# Binding the Aromatic Loop of a Vallitalea Sorting-Domain Protein

A phenylalanine in a loop, with a second phenylalanine two positions on and a tryptophan on a nearby strand, gives this site its aromatic character. The target is a T9SS type A sorting domain-containing protein from Vallitalea, possibly a single domain of it, and the binder is an 88-residue miniprotein. All structures and binding outcomes described here are computed, and none has been measured.

Target sequence: MALIQPISASSELWNFKFNLVSKNPFPNPVSRNSVVKARMNLCVVDKDFNFHPATIRSKVYNLSGQLVYTKTEVHDSSPQFDMVVFDTSNVAPGIYFIQVRAETSFGSNSSWQQLNKCSVY

Starting binder: SIFEVKFQGETYRITLSQVEKLVEIFSKSKVKVVLEYVSLLRAMIAYYKKSSPKDKKRLEKNISEVVDAAMTEYADAYGPEPILGVIN

Co-folded model of the target and the binder:
Amino acid sequence: MALIQPISASSELWNFKFNLVSKNPFPNPVSRNSVVKARMNLCVVDKDFNFHPATIRSKVYNLSGQLVYTKTEVHDSSPQFDMVVFDTSNVAPGIYFIQVRAETSFGSNSSWQQLNKCSVY
Amino acid sequence: SIFEVKFQGETYRITLSQVEKLVEIFSKSKVKVVLEYVSLLRAMIAYYKKSSPKDKKRLEKNISEVVDAAMTEYADAYGPEPILGVIN
Repeated sequence: MALIQPISASSELWNFKFNLVSKNPFPNPVSRNSVVKARMNLCVVDKDFNFHPATIRSKVYNLSGQLVYTKTEVHDSSPQFDMVVFDTSNVAPGIYFIQVRAETSFGSNSSWQQLNKCSVY
Repeated sequence: SIFEVKFQGETYRITLSQVEKLVEIFSKSKVKVVLEYVSLLRAMIAYYKKSSPKDKKRLEKNISEVVDAAMTEYADAYGPEPILGVIN
């Protein structure tokens, strides 16, 4: 006599897209003690066509390749949203490179996308 | 069935037939993001047609939001007139 075990249900993705709406972060150039934003597009859709959030991760590097800032923030799927991707409070004036990606709860991550270089003065 | 879509600051109440006409217009685009919305909309519409009345209400909202995004991207590339010709 076999008992029917409950099957753990998990949602499967139908589609996952993450794009920069603009490659230029803003403001750029930016002063110290300020914040820099990116404008992005996110679509995380399961097979029942429910929309899901993703964690957006930013990483910022100086010209020497050193990581100087990182941040994560959860965002709903949206054709357009803004996020603070760099806080200039603890960095020297100079050129910085900002990369972003989306990380889903479905185990899928986007590739890293690089914005245009950010000039801090 | 009624899909409430927003275009150029105005709200339109359109039928499934009008949504399908928009998708056909969008499908002839050369813009990658527009074609990605076409793929999603076609899948959503196929699922919608087979769904229960309860799921239809949820999907009408979700389809409408994707239509809004697709219309914006299409009009940015080609202007609004082909869209206005369907939804007016």

Helices 2 and 3 of the binder face the target. Each variant is compared with the template, meaning the best design so far. Mutated residues always belong to the binder.

## Helix 2 against Trp14 and Phe49

The first variant changes Leu40, which packs against the target's Trp14 and Phe49, to Tyr. Its predicted binding falls far below the template's, and no reliable bound arrangement emerges. A rigid ring with a polar tip probably fits poorly where a compact aliphatic side chain sat.

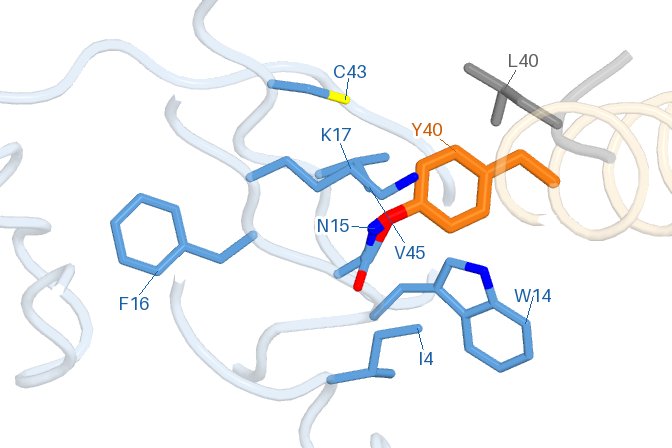
Leu40 to Tyr near the target's Trp14, Cys43 and Val45, with the old side chain gray, the new one orange and the target blue. These views use one predicted model apiece and draw its polar contacts as dashes; the description keeps to bonds found in a majority of the models.

Tyr47 hydrogen-bonds to the target's Asp48 and rests against both Asp48 and Phe49. With Tyr47 mutated to Asn, the modelled binder binds much worse and has no dependable placement. Asn can donate a hydrogen bond, but presumably lacks the reach and broad face that let tyrosine engage both residues.

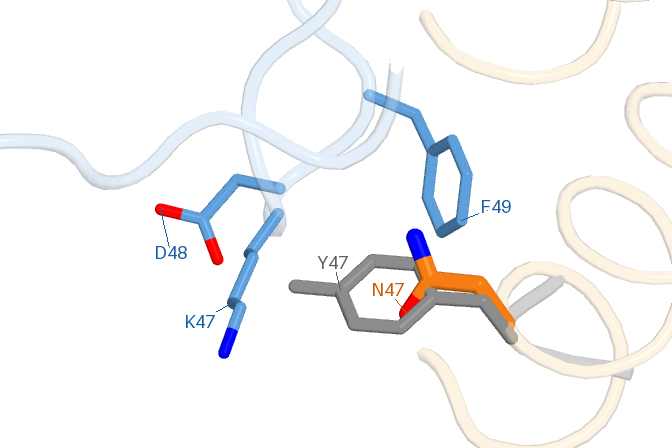
Tyr47 to Asn, overlaid on the earlier pose beside the target's Lys47, Asp48 and Phe49.

The next variant combines Ser1 to Asp, Tyr47 to Lys and Asn62 to Leu. Ser1 has no lasting target contact, Tyr47 holds Asp48 and Phe49, and Asn62 hydrogen-bonds to the target's Phe49 backbone while touching Phe51. The set is expected to weaken the complex greatly, leaving its geometry uncertain. Lys might pair with Asp48 but offers no ring, and a leucine side chain cannot hydrogen-bond, so either could contribute.

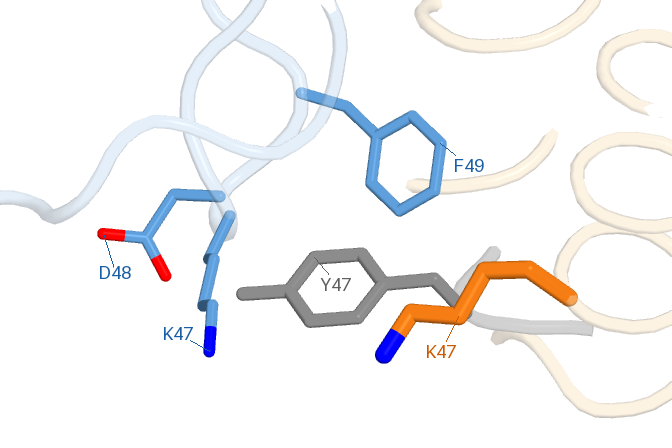
Tyr47 to Lys beside the target's Lys47, Asp48 and Phe49.

Glu36 to Gln, Leu40 to His, Ala43 to Tyr and Asn62 to Leu come together. Glu36 forms a salt bridge with the target's Lys17, Leu40 and Ala43 lie against Trp14 and Phe49, and Asn62 holds the Phe49 backbone. Predicted binding trails the template's badly, with no trustworthy pose. Crowding by the new rings is plausible, though it cannot be separated from the loss of polar contacts.

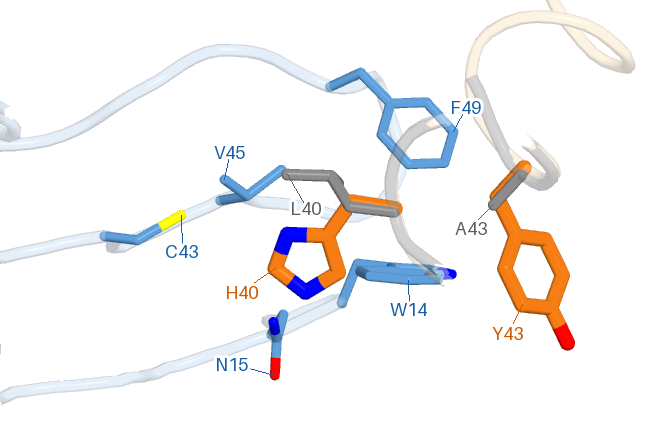
Ala43 to Tyr and Leu40 to His, overlaid on the earlier pose near the target's Trp14, Val45 and Phe49.

## Helix 3 and its neighbours on helix 2

Glu65, on helix 3, makes no persistent contact with the target. With Glu65 mutated to Leu, the binder is predicted to bind better, and this variant becomes the template. Leu65 makes no persistent contact either, so contacts do not explain the gain. Removing a charge near a nonpolar surface may help.

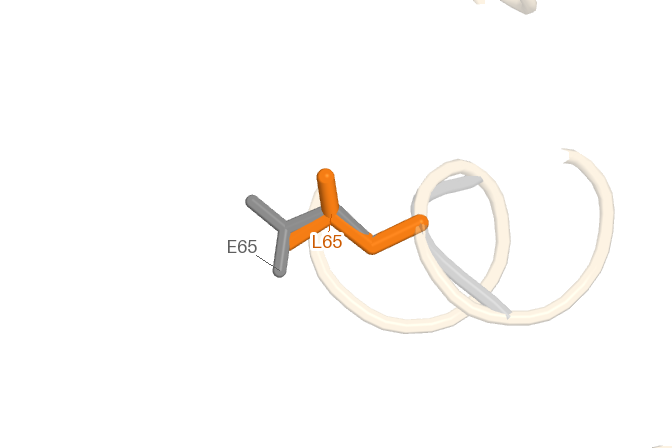
Glu65 to Leu, with the old binder overlaid on the new pose and no target residue near enough to draw.

Another variant carries Glu36 to Asp, Tyr37 to His, Ala43 to Gly and Arg58 to Lys. On the target, Glu36 pairs with Lys17, Tyr37 grazes Asn41, Ala43 meets Trp14 and Phe49, and Arg58 hydrogen-bonds to Asn50 and the Asp48 backbone. These mutations are expected to weaken the complex severely, and no convincing arrangement is found. Asp and Lys preserve charge but alter reach, while Gly removes a packing methyl and may loosen the helix.

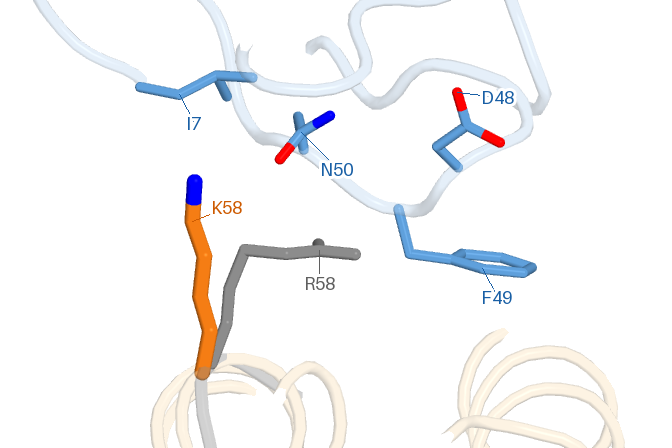
Arg58 to Lys, overlaid on the earlier pose near the target's Asp48, Phe49 and Asn50.

Leu40 to Arg, Ala43 to Asp and Arg58 to Leu follow. Leu40 now touches the target's Val45 as well as the Trp14 and Phe49 it shares with Ala43, while Arg58 bonds to Asp48 and Asn50. The variant underperforms the template by a wide margin in prediction, and its position is unresolved. It probably mismatches both surfaces, placing charges against rings and a hydrocarbon against polar groups.

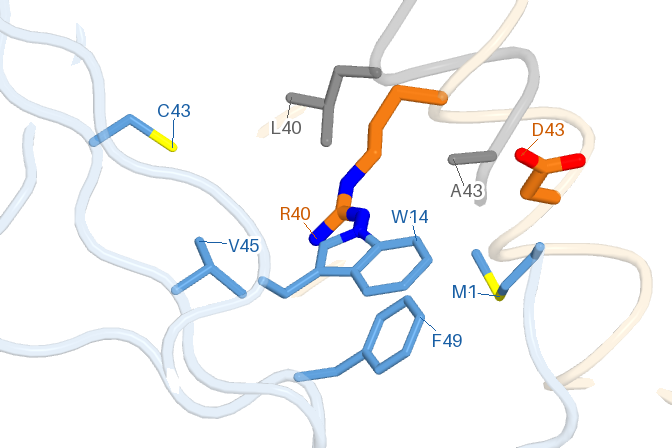
Leu40 to Arg and Ala43 to Asp near the target's Trp14, Val45 and Phe49.

Ala43 to Gly, Leu59 to Met and Asn62 to Tyr all border the target's Phe49: Ala43 packs against it, Leu59 brushes it and Asp48, and Asn62 bonds to its backbone. With these in place, modelled binding is far worse and no pose is reliable. Losing the methyl or exchanging the small amide for a ring could each be responsible.

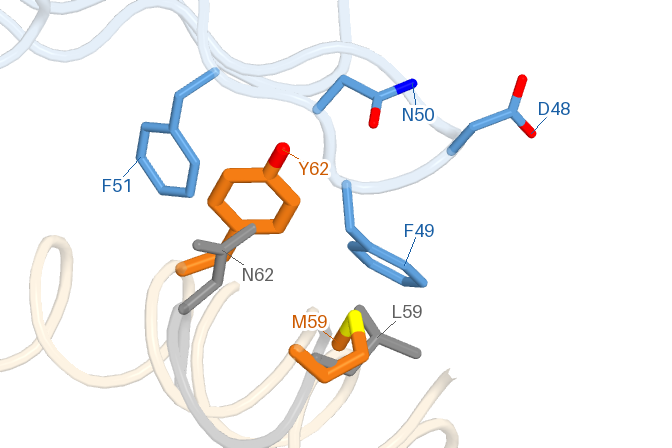
Asn62 to Tyr and Leu59 to Met beside the target's Asp48, Phe49, Asn50 and Phe51.

The next mutations are Glu10 to Lys, Asp68 to Asn and Ala69 to Ile. Of the original residues, only Ala69 steadily touches the target, at Pro79. The combination is expected to strengthen the complex, and it is carried forward. Asn68 now meets Pro79, Ile69 spans Pro79 and Asn41, and Lys10 makes no lasting contact. On helix 2, Val33 reaches the target's Asn19, and Tyr37 packs on Lys17 and hydrogen-bonds to Asn19, although Glu36 loses its salt bridge. Broader packing may explain the gain, but no mutation is tested alone.

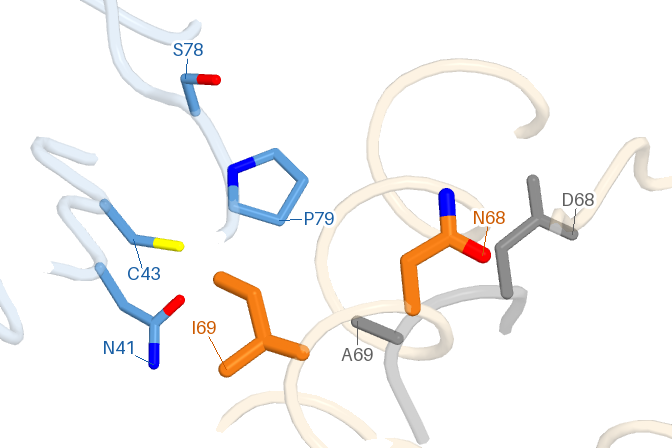
Ala69 to Ile and Asp68 to Asn near the target's Asn41, Cys43, Ser78 and Pro79.

## The periphery and the Lys17 strand

The binder's Pro80 lies in a loop without regular target contact. When Pro80 is mutated to Ala, predicted binding parallels that of the template, which is retained. Ala80 also stays clear of the target, suggesting that the proline's rigidity matters little here.

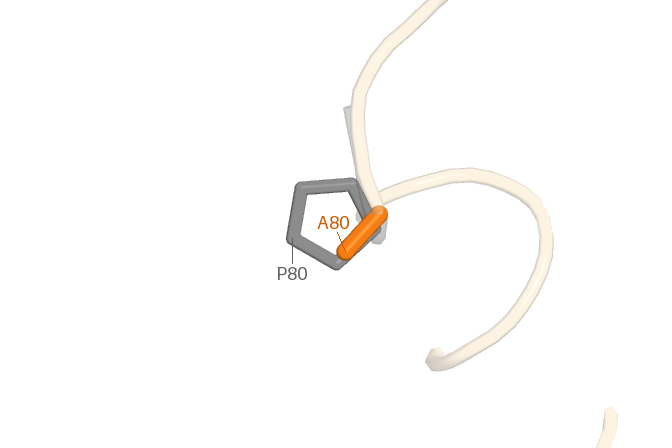
Pro80 to Ala, with no target residue near enough to draw.

Tyr37 to Asp, Tyr47 to Met and Arg58 to Lys replace, respectively, a partner of the target's Lys17 and Asn19, the ring against Asp48 and Phe49, and a donor to Asn50 and the Asp48 and Phe49 backbone. With all three, the binder is predicted to bind much worse. Asp37 gains a salt bridge to Lys17 but gives up the Asn19 bond, Met47 keeps only Phe49, and Lys58 keeps only Asn50. Other contacts shift, with the binder's Lys6 reaching the target's Gln80 and Glu73 releasing Asn41. The new contacts apparently cannot repay the lost hydrogen bonds.

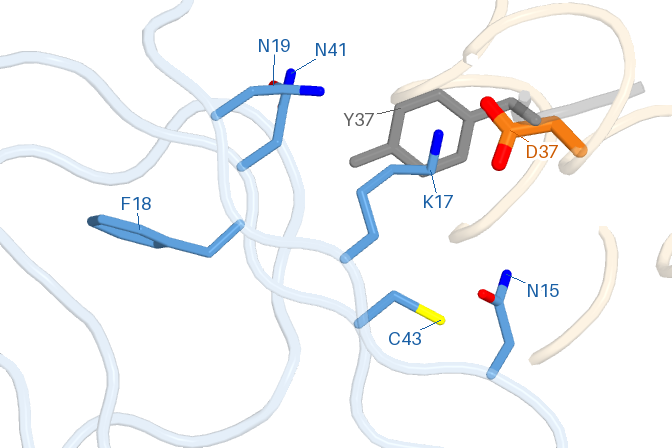
Tyr37 to Asp near the target's Lys17, Asn19 and Asn41.

Glu24, on helix 1, has no stable partner on the target. Glu24 to Ser is expected to leave the complex about as strong as before, and it is not adopted. Ser24 has no partner either, and Val33 slips off the target's Asn19 at no evident cost.

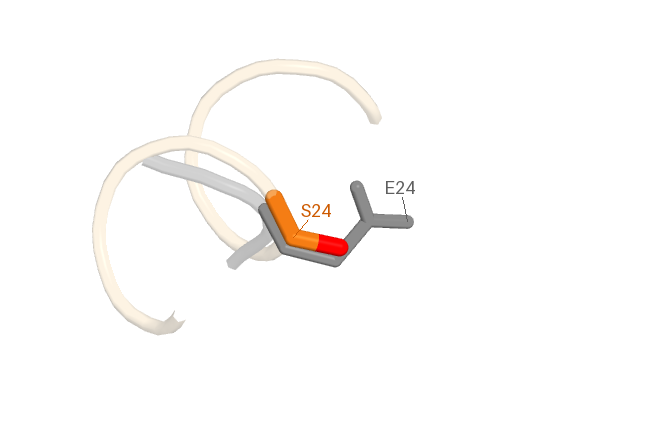
Glu24 to Ser, with no target residue close enough to show.

Leu40 to Gln, Tyr47 to Ser and Leu65 to Val are made together. In this template, Leu40 touches the target's Trp14 and Val45, Tyr47 holds Asp48 and Phe49, and Leu65 has settled against Phe51, Ser78 and Pro79. Computed binding is far poorer than the template's, without a credible pose. Each replacement is smaller or more polar, so packing probably suffers in several places.

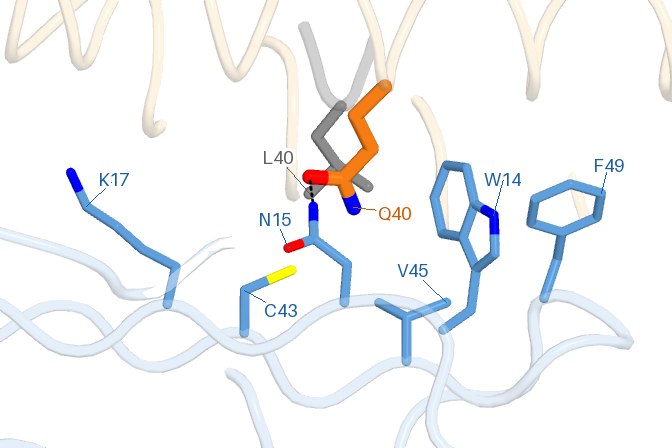
Leu40 to Gln near the target's Trp14, Val45 and Phe49.

The following variant combines Glu36 to Ala, Ser64 to Ala, Met71 to Gln and Pro80 to Ala. Only Glu36 has a steady contact, packing against the target's Lys17. With these mutations, the binder is predicted to bind better and becomes the template. Ala36 touches the target's Leu3, and the other new residues make no lasting contact. Leu40 leaves Val45, Leu65 leaves Ser78 and Val66 leaves Phe51, so contacts give no clear explanation. Alanine's helix propensity may contribute.

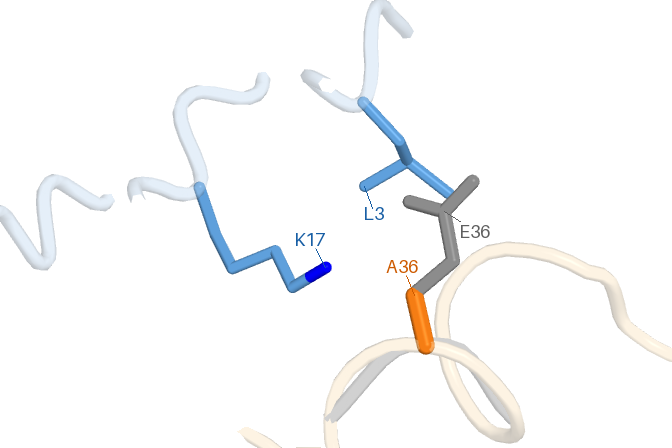
Glu36 to Ala beside the target's Leu3 and Lys17.

## Around Phe51 and Asn19

Leu65 now spans the target's Phe51 and Pro79. Leu65 to Val, on its own, is expected to weaken the complex greatly. Val65 keeps Phe51 but misses Pro79, and the binder's Met44 also loses Phe51. The position seems to need leucine's reach as well as its nonpolar character.

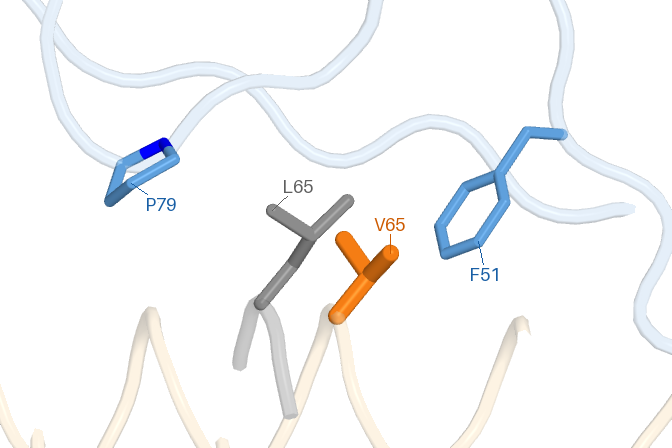
Leu65 to Val with the target's Phe51 and Pro79.

Asn62, still bonded to the target's Phe49 backbone and resting on Phe51, is mutated to Asp. Predicted binding drops far below the template's, and the placement becomes unreliable. Asp is almost the same shape, but it is charged and cannot donate a hydrogen bond. The amide therefore probably donates to a backbone carbonyl, a role that the earlier Leu and Tyr would also fail to reproduce.

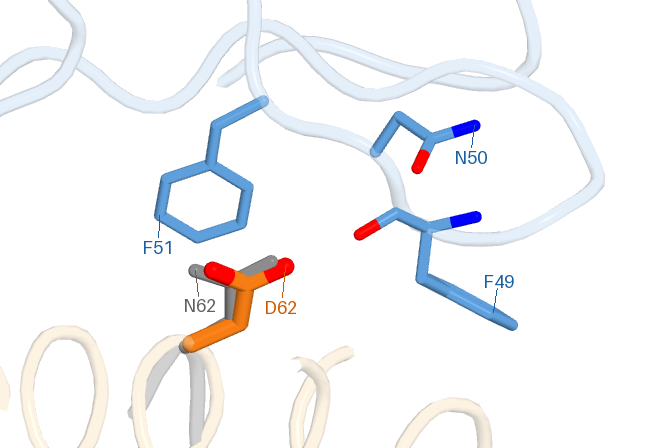
Asn62 to Asp, overlaid on the earlier pose beside the target's Phe49, Asn50 and Phe51.

Met44 to Tyr, Arg58 to Gln and Glu73 to Lys come next. On the target, Met44 packs against Phe49 and Phe51, Arg58 bonds along Asp48 to Asn50, and Glu73 hydrogen-bonds to Asn19 and Asn41. With these changes, modelled binding is much worse and no firm pose results. A stiffer side chain, a shorter donor and a reversed charge are all possible causes.

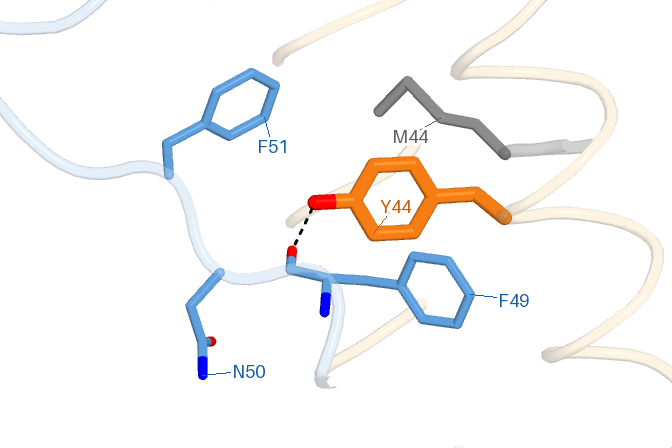
Met44 to Tyr beside the target's Phe49, Asn50 and Phe51.

Val33 to Thr, Tyr37 to Phe, Ala43 to Trp and Thr72 to Gln form another variant. Val33 touches the target's Met1 and Asn19, Tyr37 rests on Lys17 and bonds to Asn19, Ala43 meets Trp14 and Phe49, and Thr72 touches Gln80. The set is expected to weaken the complex sharply, leaving its arrangement in doubt. Phe lacks the hydroxyl that can bond to Asn19, and Trp may overfill the alanine's space, though neither effect is isolated.

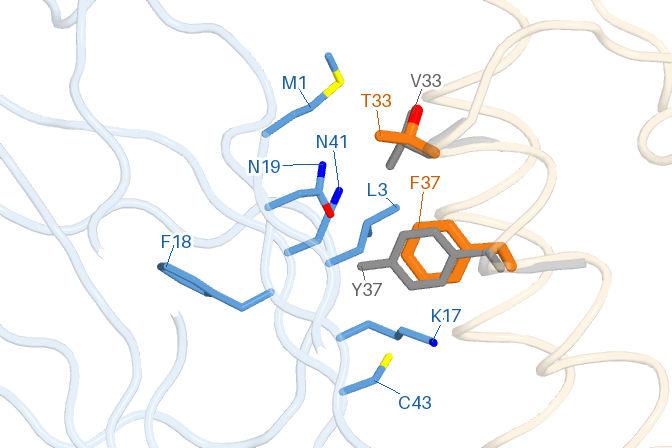
Tyr37 to Phe and Val33 to Thr, overlaid on the earlier pose near the target's Met1, Lys17 and Asn19.

## The whole interface

The best design carries Glu10 to Lys, Glu36 to Ala, Ser64 to Ala, Glu65 to Leu, Asp68 to Asn, Ala69 to Ile, Met71 to Gln and Pro80 to Ala. It is predicted to bind far better than the starting binder, and its interface is modelled with confidence.

Final binder: SIFEVKFQGKTYRITLSQVEKLVEIFSKSKVKVVLAYVSLLRAMIAYYKKSSPKDKKRLEKNIALVVNIAQTEYADAYGAEPILGVIN

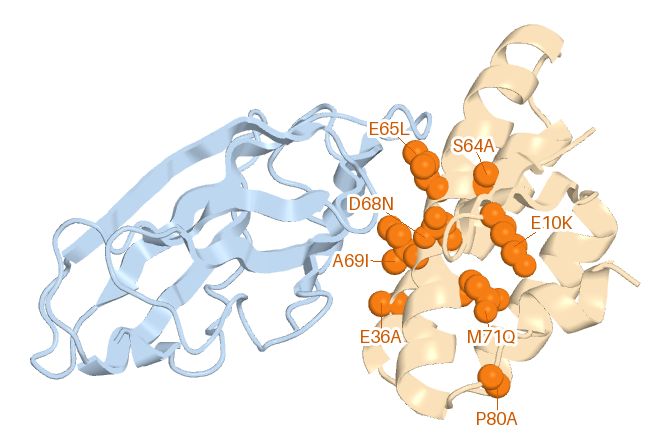
The final complex, with the target pale blue, the binder pale orange and side chains that differ from the start as orange spheres.

The predictions favor a binder that surrounds the target's Phe49 with close-fitting nonpolar side chains and hydrogen-bonds to the loop that carries it. Single mutations support an aliphatic Leu40, a Tyr47 that both packs and bonds to Asp48, a neutral amide at Asn62, and a Leu65 long enough to span Phe51 and Pro79. Evidence from combined mutations, which is less specific, favors a small Ala43, a flexible Met44 and the multiple donors of Arg58.

At the edges, the favored design sets Ile69 and Asn68 against the target's Pro79, with Asn68 also bonding to Gln80, and offers Tyr37 and Glu73 as hydrogen-bond partners for Asn19. A salt bridge to Lys17 appears dispensable. The models argue against rings or charges at binder positions 40 and 43, a carboxylate at 62, and shorter side chains at 47, 58 or 65.